The surface this antibody Fv covers on a bacterial DUF2007 domain-containing protein spans several strands, a neighbouring helix and a largely hydrophobic loop.

Target sequence: MIQIYSTRLMVEADVIKSILEDNGIRCVLWDSRIGTVYPVIQIRVMVEDEDFEKAEKIIEDYQRENKKNEDGEQINN

Starting design: VH: EVQLVESGGGLVQPGRSLTLSCGASGFIFRGYDMHWVRQAPGKGLEWVSGIESGGRDTGYADSVKGRFIISRDNAKNSLYLHMRSLTAEDTALYYCAKEEPFEDSIDLVIDYWGQGTLVTVSS VL: QSVLTQPPSVSAAPGQKVAISCSGSTSNIGAYYVSWYQQFPGTAPKLLLYDNNKRPSGIPDRFSGSKSGTSATLGITGLQTGDEAVYFCSTLDIDLNTLLFGGGTKLTVL

This is the structural model for those sequences.
């Protein structure tokens, strides 16, 4: 499996997992709380290697929509 | 075939700066955490720094914290180590290292190493 | 010196077996799985074992690993002259937030 996303927020990890599953992509969450070299513990969203590019596009579209809402309404998408 | 090719090493004077690069091929670079590991001549291995697959997080050994900056450019399949305030203790062969994640693993596994680039810090 | 302690050297004859120890603490080997790396002279390290005892593809089953408490052991049977290398153990440390390597053990096959 390959990592498609990471976040410190379980709520965000669950949203990403749900979006991917709604698109027929198997994904699992790997908890790295026990061991890391980073100062902040991350929740890893993992997909099958063959699904990486499809999952990436789905997440990019989600992030674009989420950023659009943070920055306010845009005239064109 | 996974390949990691380091470059940018050389002879530098103490107090100067140097940037190392690592070109990656043969795998989906942006899906993997990457690391720098160094080996002083005739010595063992020392983990230097790591960066999360999306660049969201970085980690540093205490010996380099505040002096070294790790970064990546996922569009160019490239890993970098910007080193400043270099001292003789930084003299080493610097390896680019790929992490491989495993389900239910509580391990940090480096499955591929480059051949290294030599940094010599000397007056 | 190294937080993970390994003997500086071991030796045995071709066809024999050796064990290479790696001693740590509850903050590292006691908390995390152990990996082993093999380094031939003039080359980069290579992954030998991960998750205490799992072999990546291409590593023969004469290489084995175990972990008990705060110690780990690399076992090599059927020794060959081509096994002459330095062997490093590696694990995370929760108190140091770092990846540790042992000091390395030089294997000589006489």
């Amino acid at each position: 499996m390959i990592q498609i996303y990471s976040t410190r927020l379980m709520v965000e990890a669950d949203v990403i997992k749900s979006i991917l599953e709604d698109n027929g992509i198997r994904c699992v969450l790997w908890d790295s709380r026990i061991g890391t070299v980073y100062p902040v513990i991350q929740i890893r969203v993992m997909v099958e290697d063959e699904d990486f590019e499809k999952a990436e596009k789905i997440i990019e579209d989600y992030q674009r929509e989420n950023k659009k809402n943070e920055d306010g309404e845009q005239i064109n998408n | 075939e996974v390949q990691l090719v380091e470059s940018g090493g050389g002879l530098v004077q103490p107090g100067r700066s140097l940037t190392l690069s690592c070109g990656a091929s043969g795998f989906i670079f942006r899906g993997y955490d990457m690391h720098w590991v160094r080996q002083a001549p005739g010595k063992g291995l020392e983990w230097v720094s790591g960066i999360e697959s999306g660049g969201r997080d970085t980690g540093y050994a205490d010996s380099v914290k505040g002096r070294f900056i790790i970064s990546r450019d996922n569009a160019k399949n490239s890993l970098y180590l910007h080193m400043r305030s270099l001292t003789a203790e930084d003299t080493a062969l610097y390896y680019c290292a790929k992490e491989e994640p495993f389900e239910d693993s509580i391990d940090l596994v480096i499955d591929y190493w480059g051949q290294g680039t030599l940094v010599t810090v000397s007056s | 010196q190294s937080v993970l302690t390994q003997p500086p050297s071991v030796s045995a004859a071709p066809g024999q077996k050796v064990a290479i120890s790696c001693s740590g603490s509850t903050s590292n080997i006691g908390a995390y799985y152990v990996s082993w790396y093999q380094q031939f002279p003039g080359t980069a390290p290579k992954l030998l074992l991960y998750d205490n005892n799992k072999r990546p593809s291409g590593i023969p089953d004469r290489f084995s690993g175990s972990k008990s408490g705060t110690s780990a052991t690399l076992g090599i049977t059927g020794l060959q002259t081509g096994d002459e290398a330095v062997y490093f153990c590696s694990t995370l440390d929760i108190d140091l937030n770092t990846l540790l390597f042992g000091g390395g053990t030089k294997l000589t096959v006489l």

HC and LC mark the binder's heavy and light chain residues, numbered sequentially along each chain, and unprefixed residues are the target's. At the outset, HC CDR1 lies against Ile2 and Phe52, HC CDR2 meets Tyr38, and HC CDR3 covers Trp30. All structures and effects here come from comparing computed models, not from measurement.

## Mutant 1

What does HC Gly31→Gln do?

Result: It is predicted to bind far worse. The CDR1 glycine only grazes Ile2, Gln3 and Phe52, and with glutamine the complex cannot be modelled reliably. There may be no room for a long side chain.

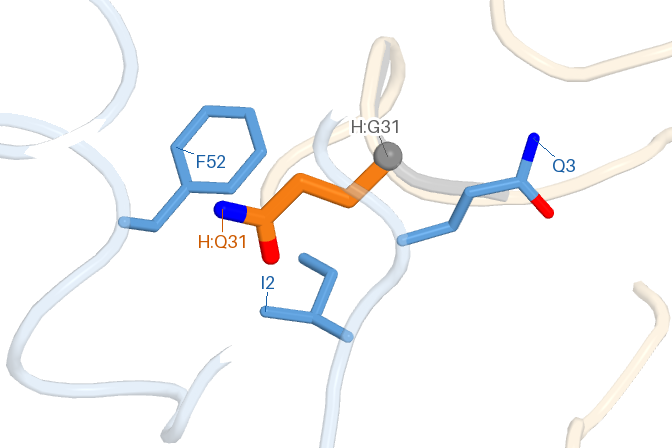
HC Gly31→Gln overlaid on the earlier pose, with the old residue gray, the new one orange, and target Ile2, Gln3 and Phe52 blue. In every panel, a dashed line is a polar contact in that particular model; the text counts only contacts that most of the models share.

## Mutant 2

How do HC Asp33→Lys, Asp57→Ile and Thr58→Met fare together?

Result: They are predicted to weaken binding greatly. HC Asp33 forms a salt bridge with Arg44 and a hydrogen bond with Tyr38. Lysine loses both and puts a positive charge beside Arg44, a likely but unisolated cause. In CDR2, isoleucine trades a Gln42 hydrogen bond for packing, while methionine stays peripheral.

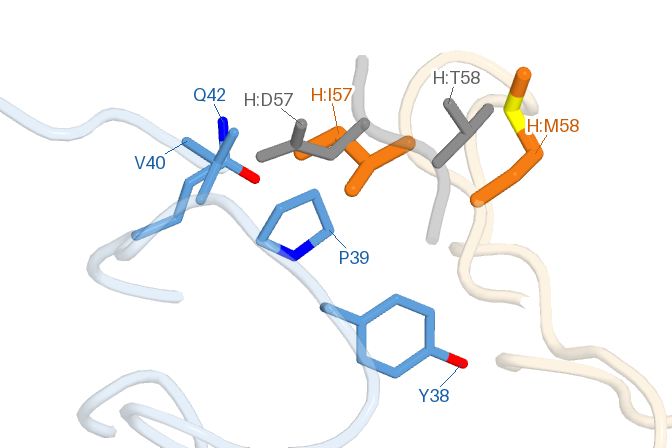
HC Asp57→Ile and Thr58→Met with Tyr38, Pro39, Val40 and Gln42.

## Mutant 3

What follows from HC Gly50→Gln, Arg56→Lys and Thr58→Ala in CDR2?

Result: The set is predicted to be harmless, without improving on the start. Lysine bonds to the Ser6 backbone where arginine rested on Tyr5, and neither glutamine nor alanine holds a steady contact. Hydrogen bonds to Tyr38 and Gln3 disappear elsewhere, perhaps offsetting the new one.

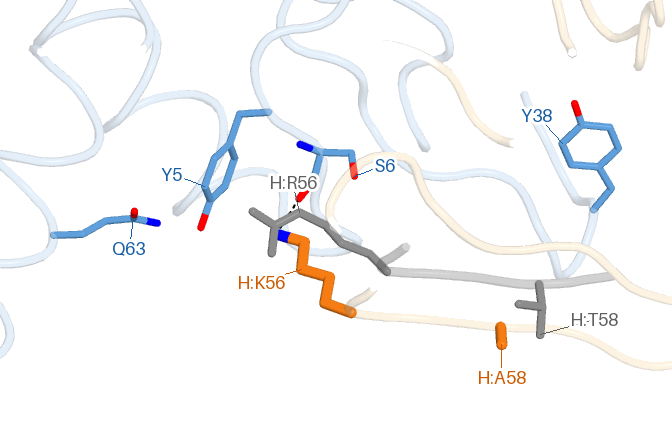
HC Arg56→Lys and Thr58→Ala with Tyr5, Ser6 and Tyr38.

## Mutant 4

What happens with HC Tyr32→Arg in CDR1?

Result: This mutant is expected to be a stronger binder and becomes the current lead. Arginine keeps tyrosine's packing against Ile2 and adds a salt bridge to Asp49, while HC CDR3 gains contacts with Met1. The benefit may come from this wider adjustment as much as from the charge.

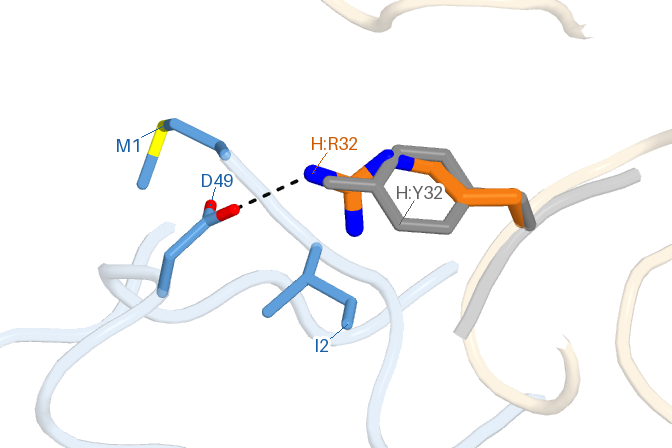
HC Tyr32→Arg with Met1, Ile2 and Asp49.

## Mutant 5

How does the current lead respond to HC Pro101→Phe and Asp104→Tyr in CDR3?

Result: The pair is predicted to boost binding, and both are carried forward. Phenylalanine retains proline's backbone bond to Met1 and its contacts with Trp30 and Met46, and now also packs against Met1. Tyrosine just brushes Arg26, where aspartate had no steady partner. An aromatic ring plausibly suits the methionine and tryptophan patch, though neither edit is tested alone.

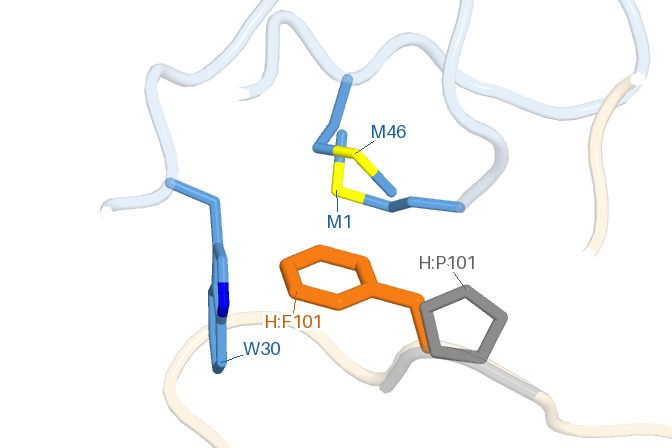
HC Pro101→Phe with Met1, Trp30 and Met46.

## Mutant 6

What is the effect of HC Asp107→Gly in CDR3?

Result: It is predicted to diminish binding and is dropped. Neither residue steadily touches the target, so contacts do not explain this. Glycine might loosen the loop.

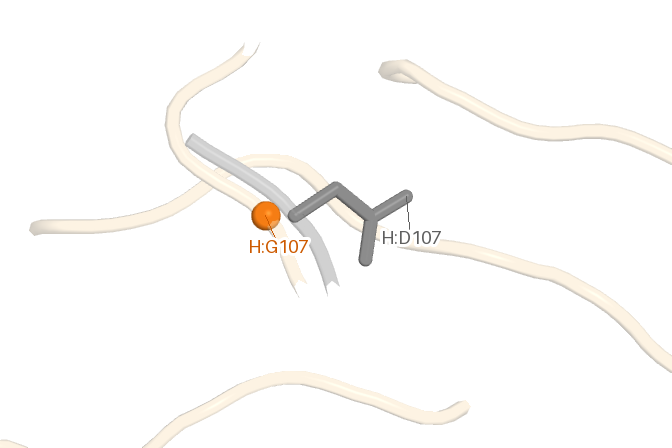
HC Asp107→Gly, with no target residue near enough to draw.

## Mutant 7

What comes of HC Arg32→Leu, Ile51→Leu and Phe102→Tyr?

Result: The mutant is predicted to bind about as well as the current lead, which stays. HC Leu32 keeps the Ile2 packing but gives up the Asp49 salt bridge and a bond to the Met1 backbone. HC Leu51 loses a backbone bond to Tyr38, and HC Tyr102 a faint Trp30 contact. The salt bridge therefore seems dispensable.

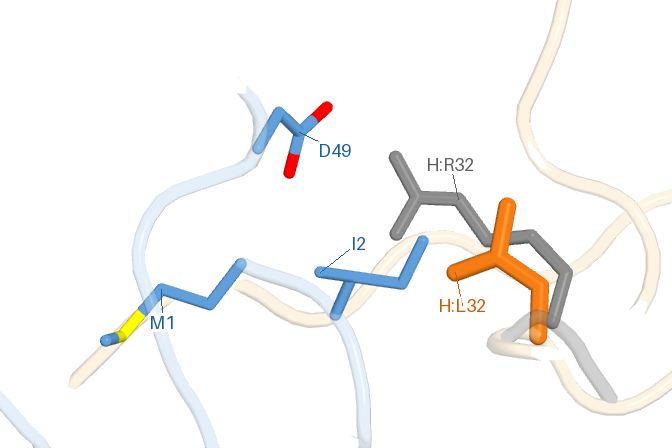
HC Arg32→Leu with Met1, Ile2 and Asp49.

## Mutant 8

Where do HC Arg30→Asn, Arg32→Ser and Phe101→Glu take the design?

Result: It is expected to be a much weaker binder. No dependable pose emerges. The arginines had paired with Glu56 and Asp49, and glutamate would bring charge to phenylalanine's hydrophobic patch, so any of the three could contribute.

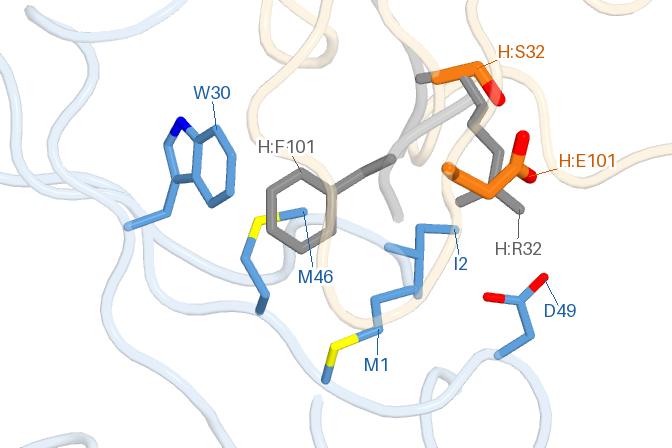
HC Phe101→Glu and Arg32→Ser overlaid on the earlier pose, with Met1, Ile2, Trp30, Met46 and Asp49.

## Mutant 9

What about HC Arg32→Lys with LC Tyr32→Pro?

Result: Predicted binding is essentially unchanged, and neither edit is kept. Lysine, also long and positive, reproduces arginine's contacts with Met1, Ile2 and Asp49. Proline in LC CDR1 loses the packing against Gly35, but LC Ile94 now meets Ile34, possibly compensating.

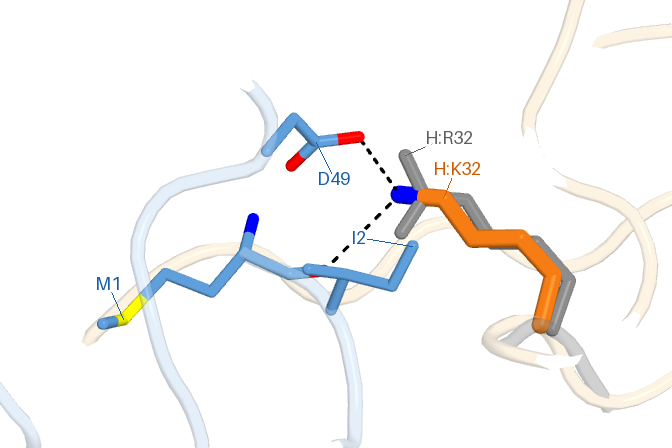
HC Arg32→Lys with Met1, Ile2 and Asp49.

## Mutant 10

How do HC Arg32→Tyr, Ser53→Ala and Asp57→Leu play out?

Result: They are predicted to strengthen binding, and this mutant becomes the current lead. The restored tyrosine lies against Ile2 and reaches Asp49 with a hydrogen bond instead of a salt bridge. In CDR2, alanine and leucine replace hydrogen bonds to Gln3 and Gln42, respectively, with packing. Leucine may suit its neighbours Tyr38 and Val40 better than a charged aspartate does, but the credit belongs to the set.

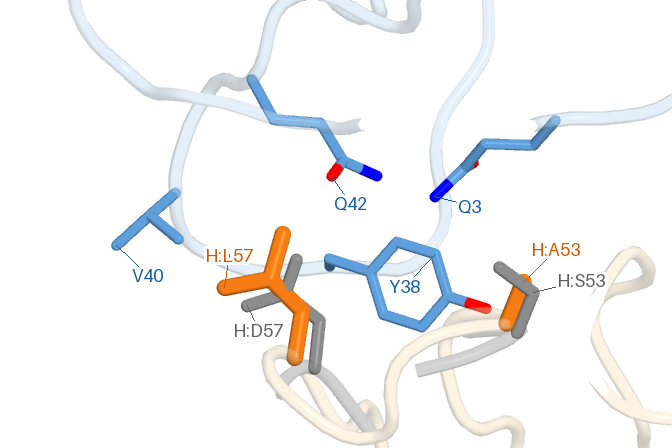
HC Asp57→Leu and Ser53→Ala with Gln3, Tyr38, Val40 and Gln42.

## Mutant 11

What do HC Arg30→Tyr and Asp33→Asn do in CDR1?

Result: They are predicted to be very harmful. The binder can no longer be placed with confidence. Each edit removes a charge that formed a salt bridge, to Glu56 and Arg44 respectively, suggesting that at least one pairing matters.

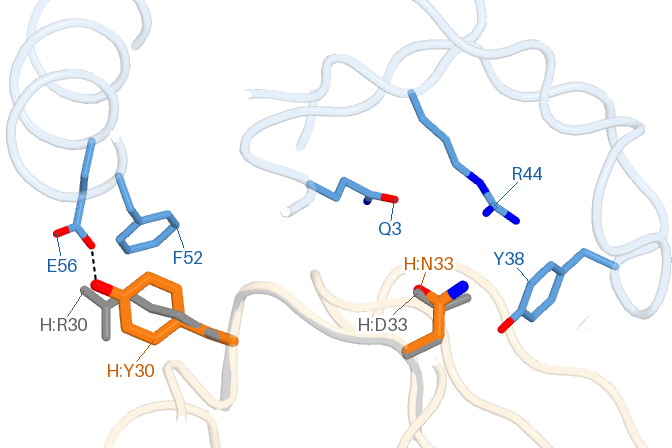
HC Arg30→Tyr and Asp33→Asn with Tyr38, Arg44, Phe52 and Glu56.

## Mutant 12

How does a mutant with HC Ala53→Gly, Phe101→Leu and Glu103→Thr compare?

Result: It is predicted to bind far worse than the current lead. Glycine hardly reaches Gln3, leucine loses phenylalanine's hold on Met1, and threonine gives up both Met1 packing and a salt bridge to Arg26. Shrinking three side chains probably leaves this surface poorly covered.

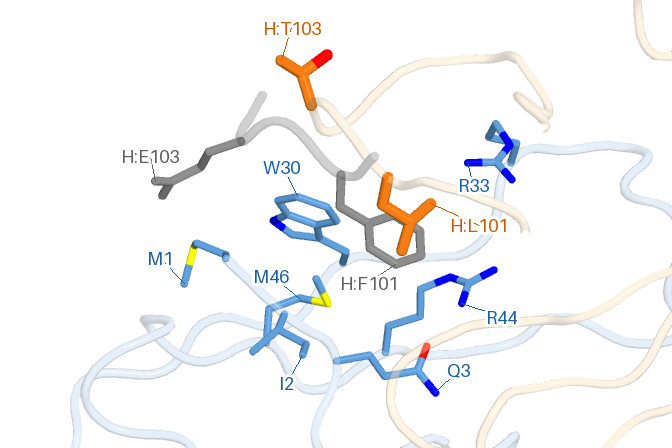
HC Phe101→Leu and Glu103→Thr with Met1, Trp30, Arg44 and Met46.

## Mutant 13

What if HC Tyr32→Ile, Gly50→Gln and Phe101→Leu are combined?

Result: The combination is predicted to diminish binding sharply. Isoleucine keeps Ile2 but cannot hydrogen-bond to Asp49, and glutamine presses against Val37 and Tyr38. Leucine retains the Met1 backbone bond but stops packing against Met1 and Arg44. Both mutants with HC Leu101 fare badly, which hints that the ring matters without proving it.

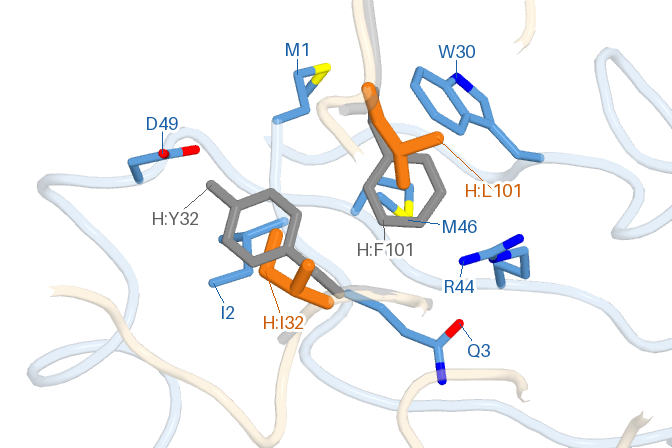
HC Phe101→Leu and Tyr32→Ile with Met1, Ile2, Trp30, Met46 and Asp49.

## Mutant 14

What is the outcome of HC Gly54→Ser and Leu57→Ile in CDR2?

Result: The edits are predicted to be harmless, and the current lead stands. Serine adds only a light touch on Ser6, while isoleucine covers Tyr38, Val40 and Gln42 as leucine does. Either hydrophobic isomer appears acceptable, although HC Ile51 and Glu52 lose contacts with Tyr38.

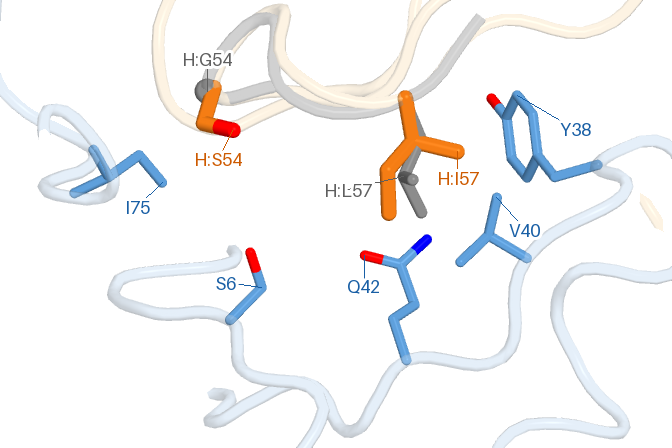
HC Leu57→Ile and Gly54→Ser with Ser6, Tyr38, Val40 and Gln42.

## Mutant 15

How do HC Gly50→His and Glu103→Ile affect the design?

Result: This mutant is expected to be a weaker binder. Histidine contacts Val37 and hydrogen-bonds to Tyr38, but HC Asp33 and Ile51 each lose a Tyr38 contact. Isoleucine keeps Met1 and exchanges the Arg26 salt bridge for Val28 packing. The new contacts may be worth less than those displaced.

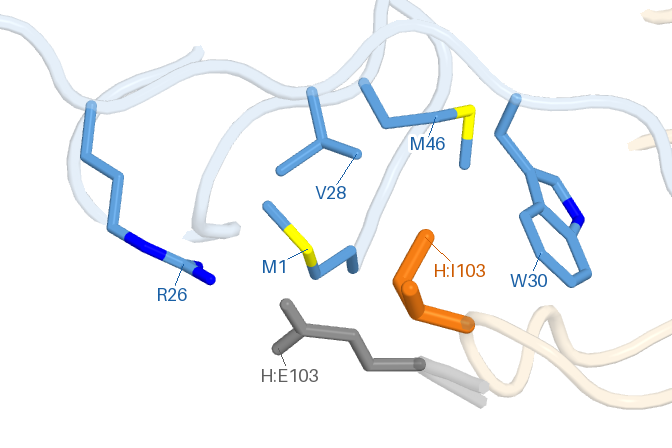
HC Glu103→Ile with Met1, Arg26 and Val28.

## Mutant 16

What does HC Gly50→His do alone?

Result: It is predicted to weaken binding. Where glycine only skims Tyr38, histidine sits against Val37 and Tyr38. LC Leu92 gains contacts with this loop, while LC Tyr32 loses Gly35. Bulk here may nudge the loop out of place, and the glutamine tolerated in mutant 3 made no steady contact with it.

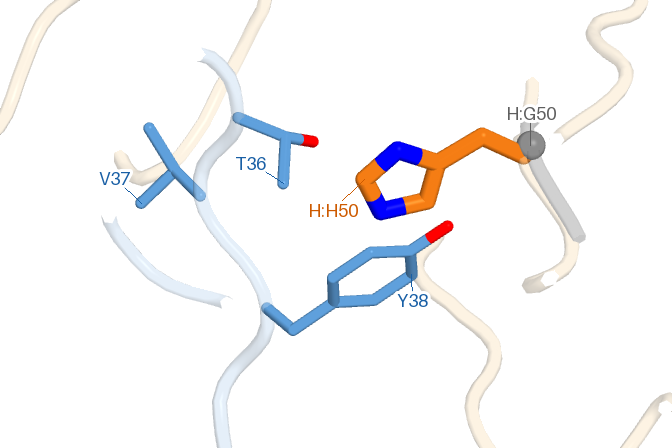
HC Gly50→His with Thr36, Val37 and Tyr38.

## The best design

Mutant 10 is the overall best and is predicted to bind far better than the start, with a confidently modelled interface. It carries HC Ser53→Ala, Asp57→Leu, Pro101→Phe and Asp104→Tyr, with HC position 32 back at tyrosine.

Final sequence: VH: EVQLVESGGGLVQPGRSLTLSCGASGFIFRGYDMHWVRQAPGKGLEWVSGIEAGGRLTGYADSVKGRFIISRDNAKNSLYLHMRSLTAEDTALYYCAKEEFFEYSIDLVIDYWGQGTLVTVSS VL: QSVLTQPPSVSAAPGQKVAISCSGSTSNIGAYYVSWYQQFPGTAPKLLLYDNNKRPSGIPDRFSGSKSGTSATLGITGLQTGDEAVYFCSTLDIDLNTLLFGGGTKLTVL

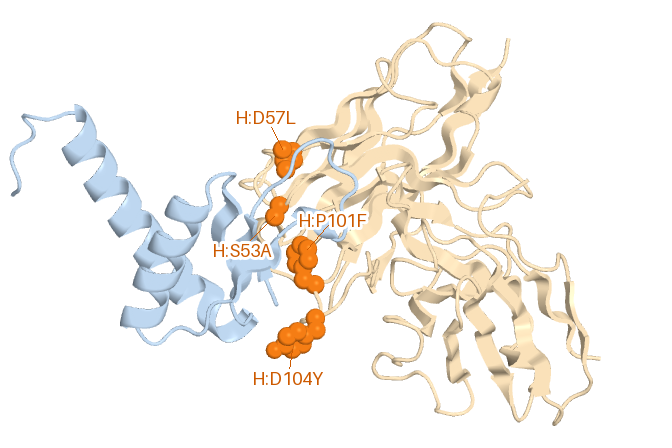
The final complex, with the target pale blue, the binder pale orange and side chains that differ from the start as orange spheres.

## What this target wants

The predictions favor hydrophobic cover at two sites: an aromatic ring at HC 101 over Met1, Trp30 and Met46, and leucine or isoleucine at HC 57 against Tyr38 and Val40. They also favor keeping complementary charges, with HC Asp33 facing Arg44, HC Arg30 facing Glu56 and HC Glu103 facing Arg26. HC 32 accepts tyrosine, arginine, lysine or leucine against Ile2, and alanine at HC 53 fits against Gln3. Most of these preferences are inferred from combined edits.

Single edits give the clearest predicted warnings: avoid glutamine in place of HC Gly31, histidine in place of HC Gly50, and glycine in place of HC Asp107, even though that aspartate has no steady contact with the target.